# Fitting a minibinder to a strand edge on a FAS1-like dehydratase domain

An exposed β-strand offers backbone hydrogen bonds, but water satisfies those well enough, so a binder must also fit the side chains around it. On this target, a FAS1-like dehydratase domain-containing protein from Actinomycetota, the strand carries acidic residues and runs beside a largely nonpolar helical surface.

Target sequence: MVREVGYAFPPSTFEVTAARVEEFVLALGVAPEDGWVARDGAPVPQGFLMYVTTYGAHPVHDAMEIDFMKAMYGGAEVELHAPVHVGDVLDVQPVVSDVRTKTGRNGTLTFVELTTDYTASDGTLAVRERSTTIQRG

Starting binder, 68 residues: MVFLYKFLLAKFPVKTPETVVKLFWAMMKLIVKGLTEKEFKENVDIEHDVETDEDGEEWLVVVFVVHN

The structures and binding effects described here all come from a predictive model, with no laboratory measurement behind them. At the start, the binder's first strand pairs with target Ala76, Val78 and Leu80, while its helix lies against the target's helices. Each variant is made from and compared with the parent, the best design so far.

## 1. V20L

V20L, in the binder's helix, scores far below the parent. Val20 rests against target Met50, whereas the leucine variant cannot be placed reliably on the target. There may be too little room here for an extra carbon.

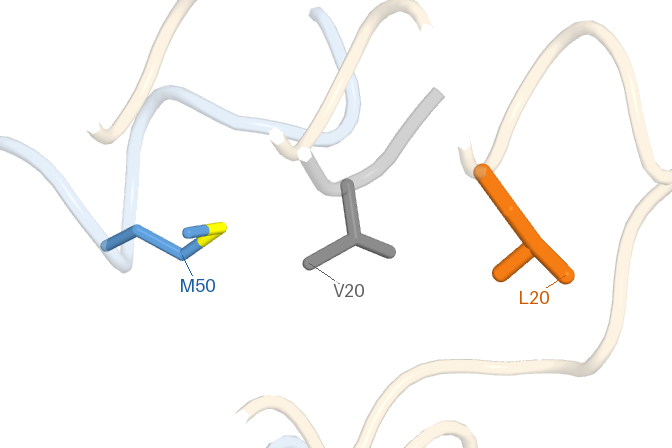
V20L near target Met50, overlaid on the parent's pose, with the old side chain gray, the new one orange and the target blue. Only one of the repeated predictions is pictured each time, with dashes for its possible hydrogen bonds; the text counts only contacts that most of the models share.

## 2. F12V

The loop mutation F12V is predicted to weaken binding sharply. Binder Phe12 covers target Leu80, His81, Ala82 and Pro83, and with valine no convincing complex forms. A small branched side chain probably cannot span the same patch.

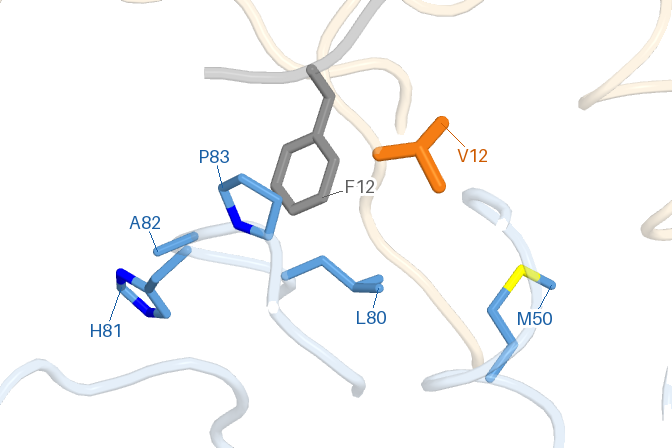
F12V on the parent's pose, with target Met50 and Leu80 through Pro83.

## 3. L4K and F7Y

Together, the strand mutations L4K and F7Y score far below the parent. Binder Leu4 lies against target Glu77, and binder Phe7 against target Met50 and Leu80. The variant's placement is uncertain, and this comparison cannot separate the new charge from the new hydroxyl.

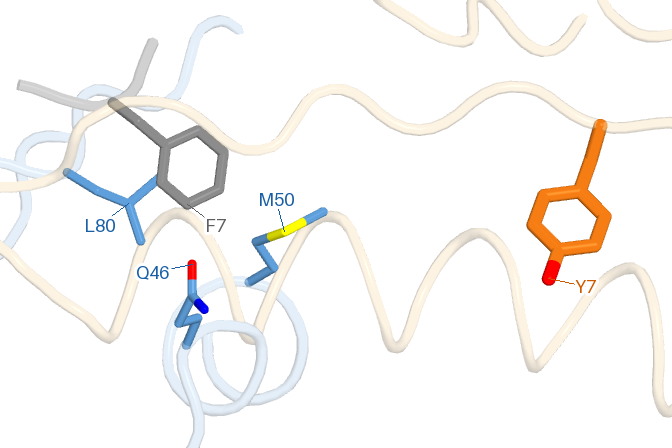
F7Y on the parent's pose, beside target Gln46, Met50 and Leu80.

## 4. K6L

With K6L, predicted binding falls steeply. Binder Lys6 pairs through its backbone with target Val78 and Leu80 and touches target Glu79. Leucine gives no dependable pose, perhaps because it removes a positive charge from an acidic neighbourhood.

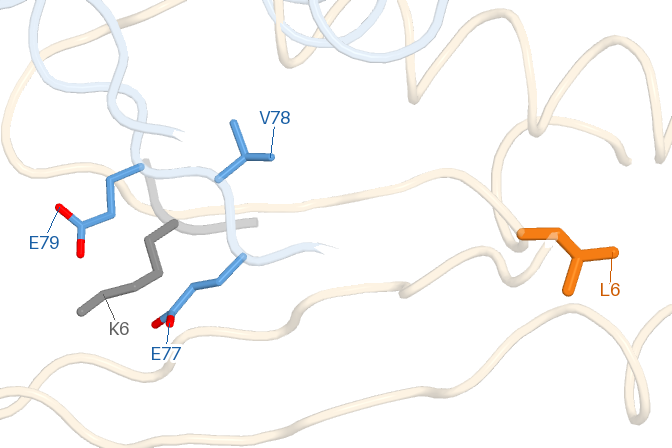
K6L on the parent's pose, opposite target Glu77, Val78 and Glu79.

## 5. F3L and D55N

The variant carrying F3L and D55N scores far below the parent. In the binder's strand, Phe3 meets target Tyr73 and Gly75, while its loop residue Asp55 has no steady contact. Losing the ring is the likelier cause, but neither mutation is isolated and the resulting geometry is unreliable.

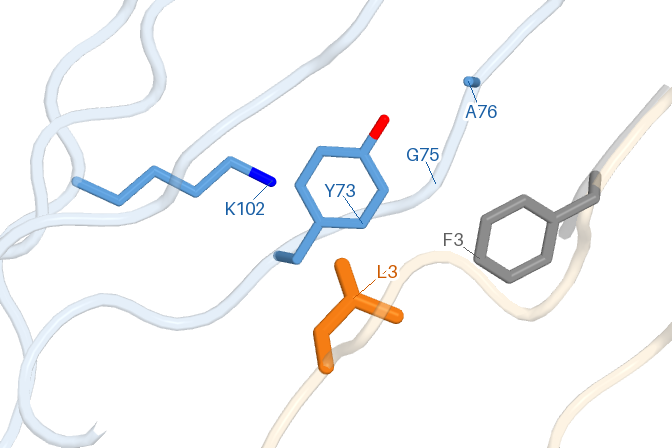
F3L on the parent's pose, among target Tyr73, Gly75, Ala76 and Lys102.

## 6. L4M

L4M is predicted to weaken binding greatly. The backbone of binder Leu4 hydrogen-bonds to target Ala76 and Val78. Methionine could in principle do the same, yet the model finds no clear binding mode. The contacts do not explain why.

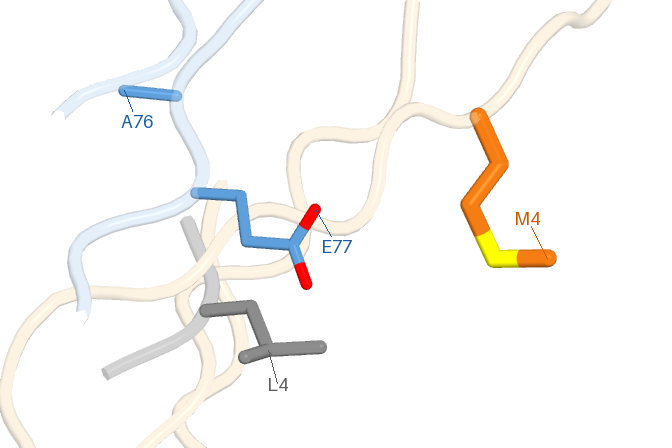
L4M on the parent's pose, next to target Ala76 and Glu77.

## 7. V2Y

V2Y leaves the binder scoring far below the parent. Its Val2 contributes backbone pairing with target Ala76, and the tyrosine variant has no trustworthy placement. A bulky ring may be hard to accommodate at this end of the strand.

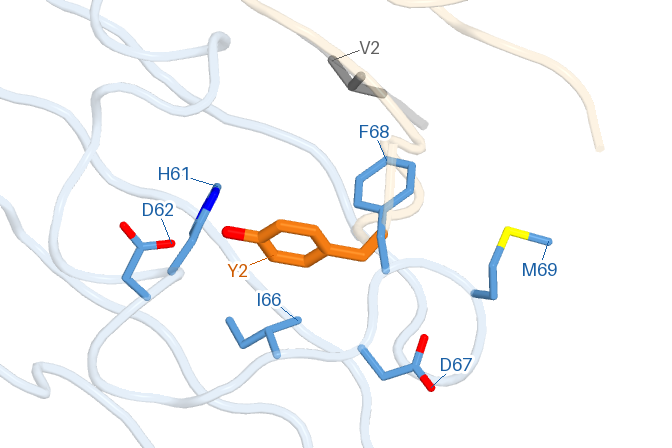
V2Y on the parent's pose, with target His61, Asp62 and Ile66 through Met69.

## 8. Y5W

The strand mutation Y5W is predicted to weaken binding, so the starting design remains the parent. Tryptophan keeps the tyrosine's contacts with target Met50 and Val78. However, binder Val14 loses target Gln46, and binder Leu23 loses target Met50, suggesting that the larger ring unsettles the fit elsewhere.

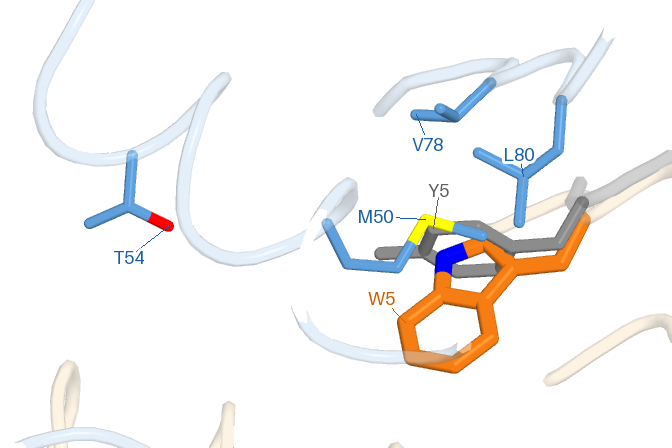
Y5W among target Met50, Thr54, Val78 and Leu80.

## 9. K15A

K15A, in the binder's loop, scores above the parent and is carried forward. Lys15 has no stable partner on the target, and alanine only grazes target Gln46. Binder Leu8 and Lys11 gain contacts with target His81 and Ala82, respectively, while Gln46 loses its packing with binder Pro13 and its hydrogen bond to the binder's Val14 backbone. The benefit looks indirect, perhaps a resettling of the loop.

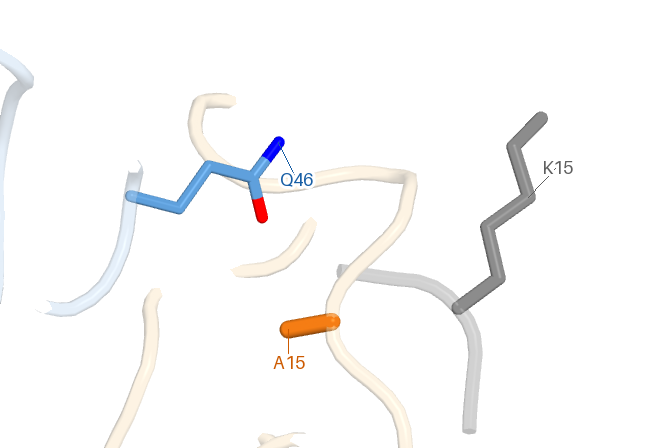
K15A beside target Gln46.

## 10. L4K and F7R

Combining L4K with F7R is predicted to weaken binding severely. Binder Lys4 retains the leucine's backbone pairing and its contact with target Glu77. Binder Arg7 merely brushes target Gln46 and Leu80, giving up the phenylalanine's packing against Met50 and Leu80. The binder shifts, and its Leu8 and Lys11 leave target His81. A charged group seems ill suited to that nonpolar patch, though both mutations are in play.

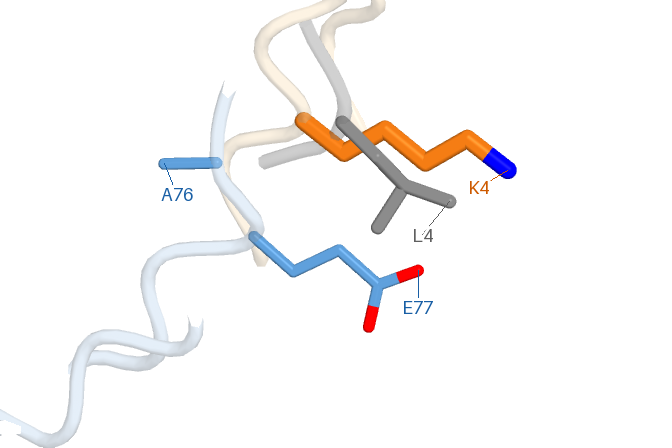
L4K in the double variant, with target Ala76 and Glu77.

## 11. L4K

Alone, L4K is predicted to strengthen binding, and this variant becomes the parent. The backbone still pairs with target Ala76 and Val78, and the side chain still meets target Glu77. A positive charge near that carboxylate plausibly offers something leucine and methionine cannot, even without a salt bridge.

This points to F7R as the source of the loss in variant 10. It also casts suspicion on F7Y in variant 3, although that had a different parent.

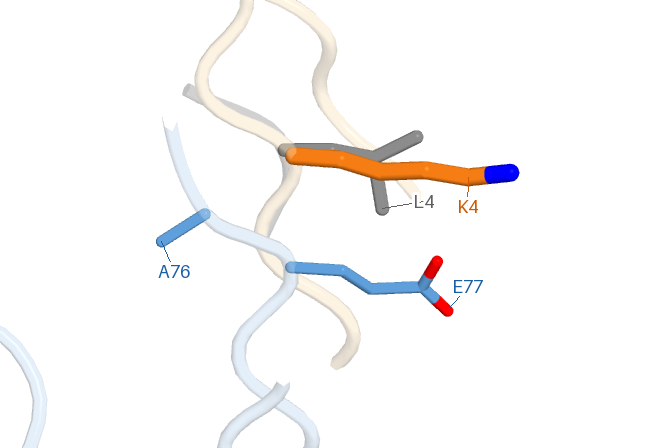
L4K with target Ala76 and Glu77.

## 12. K4W and A15S

K4W with A15S scores far below the parent. Binder Trp4 keeps its pairing with target Ala76 and meets Gly75, but loses the Val78 pairing and the Glu77 contact. Binder Ser15 no longer grazes target Gln46. The binder's helix gains contacts with target Glu23 and Ala27, while its Leu8, Lys11 and Val14 each lose packing. Tryptophan may be prying the strands apart, but serine's share is unknown.

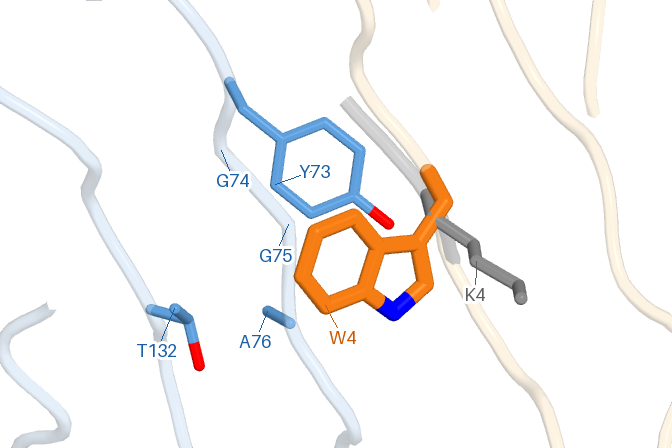
K4W with the old binder overlaid on the new pose, showing target Tyr73 through Ala76 and Thr132.

## 13. V14M

V14M leaves predicted binding essentially unchanged and is not kept. Binder Val14 rests on target Gln46, which methionine scarcely reaches, so this loop contact appears to contribute little.

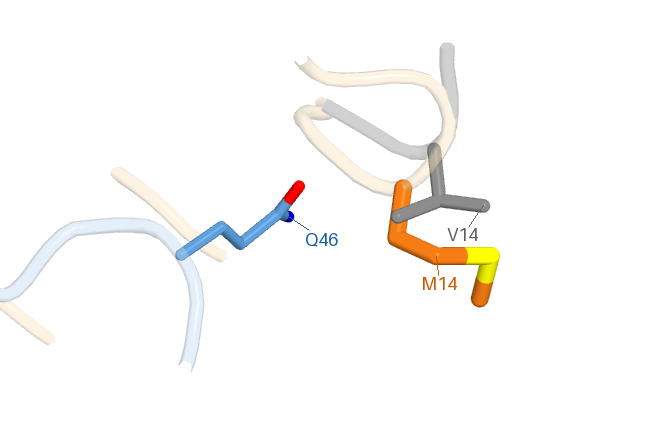
V14M near target Gln46.

## 14. V14K and L23E

The pair V14K and L23E scores above the parent, and both are carried forward. Binder Lys14 only skims target Gln46. In the binder's helix, Glu23 keeps the leucine's contacts with target Phe24, Leu28 and Gly47, gives up Met50, and hydrogen-bonds to Gln46 and the Gly47 backbone. Target Gln46 also gains a hydrogen bond with binder Thr19 and packing from binder Phe7, while binder Ala26 reaches target Phe24.

Glutamate can pack with its methylenes while its carboxylate accepts hydrogen bonds. That is an attractive explanation, but neither mutation is tested alone.

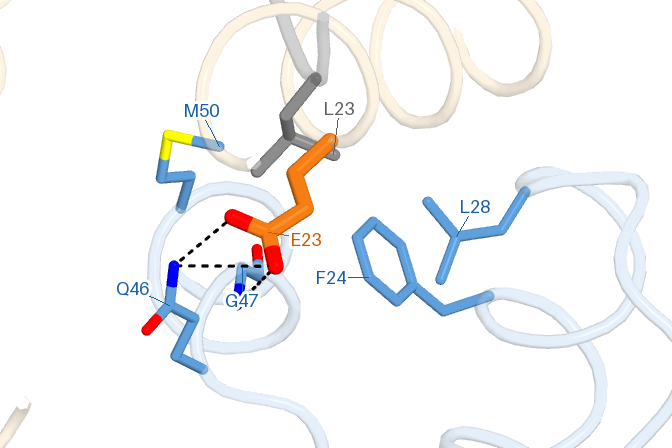
L23E among target Phe24, Leu28, Gln46, Gly47 and Met50.

## 15. T19S

The helix mutation T19S scores about level with the parent, which stays. Serine preserves the hydrogen bond to target Gln46, so threonine's methyl seems dispensable. Elsewhere, binder Phe24 picks up target Met50 and binder Met27 loses target Thr54.

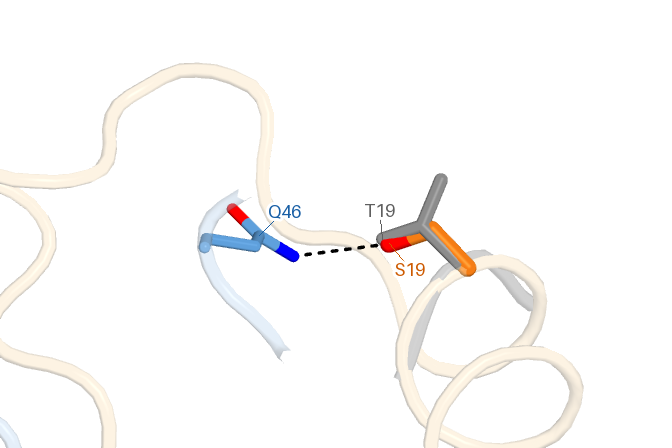
T19S beside target Gln46.

## 16. K6N

K6N makes little difference to predicted binding, and lysine is retained. In this parent, binder Lys6 forms a salt bridge with target Glu77. Asparagine keeps the strand pairing and the target Glu79 contact, and hydrogen-bonds to target Glu77 and the Val78 backbone, while binder Lys4 takes over the salt bridge. Such compensation may explain the contrast with K6L, which had neither a polar side chain here nor Lys4 nearby.

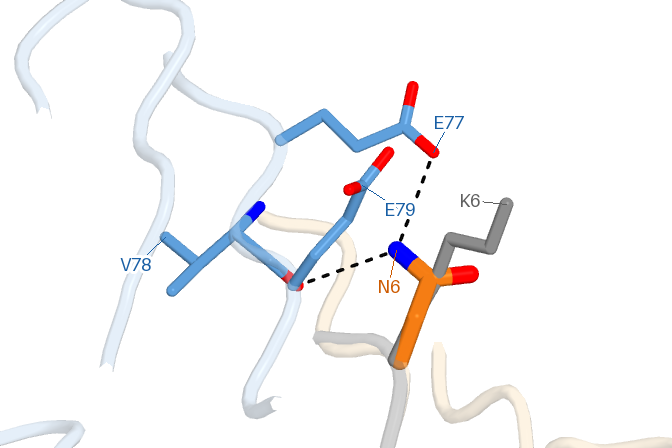
K6N opposite target Glu77, Val78 and Glu79.

## What the target wants from a binder

The best design is variant 14, which carries L4K, V14K, K15A and L23E. It scores far above the start and has a confidently predicted interface.

Final sequence: MVFKYKFLLAKFPKATPETVVKEFWAMMKLIVKGLTEKEFKENVDIEHDVETDEDGEEWLVVVFVVHN

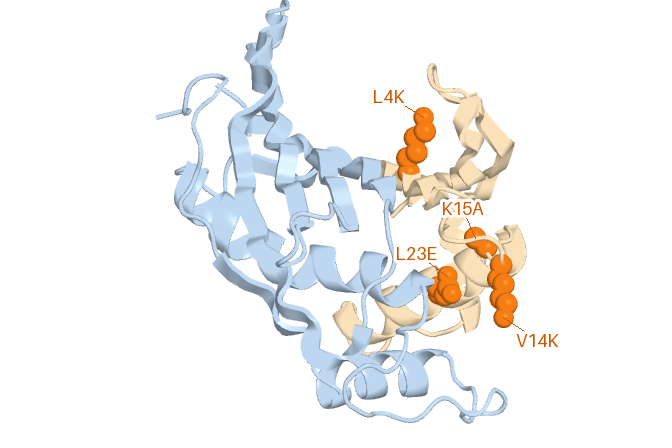
The final complex, with the target pale blue, the binder pale orange and side chains that differ from the start as orange spheres.

The predictions favor a binder strand whose positions 2, 4, 6 and 8 pair with target Ala76, Val78 and Leu80. Facing target Glu77 and Glu79, they prefer lysine at binder position 4 and a polar residue, lysine or asparagine, at position 6.

They also favor keeping the binder's aromatic contacts: Tyr5 and Phe7 against target Met50, Phe12 across target Leu80 to Pro83, and probably Phe3 on target Tyr73. In the binder's helix, compact Val20 is preferred to leucine, and Met27, Leu30 and Ile31, never varied here, cover target Tyr51. Around target Gln46, the favored arrangement is polar, with a hydroxyl at binder position 19 and binder Glu23 accompanied by Lys14. Alanine is preferred to lysine at position 15 of the nearby binder loop.

The predictions argue against extra bulk at binder positions 2, 5 and 20, a small side chain at 12, leucine at 6, methionine and probably tryptophan at 4, and arginine and probably tyrosine at 7.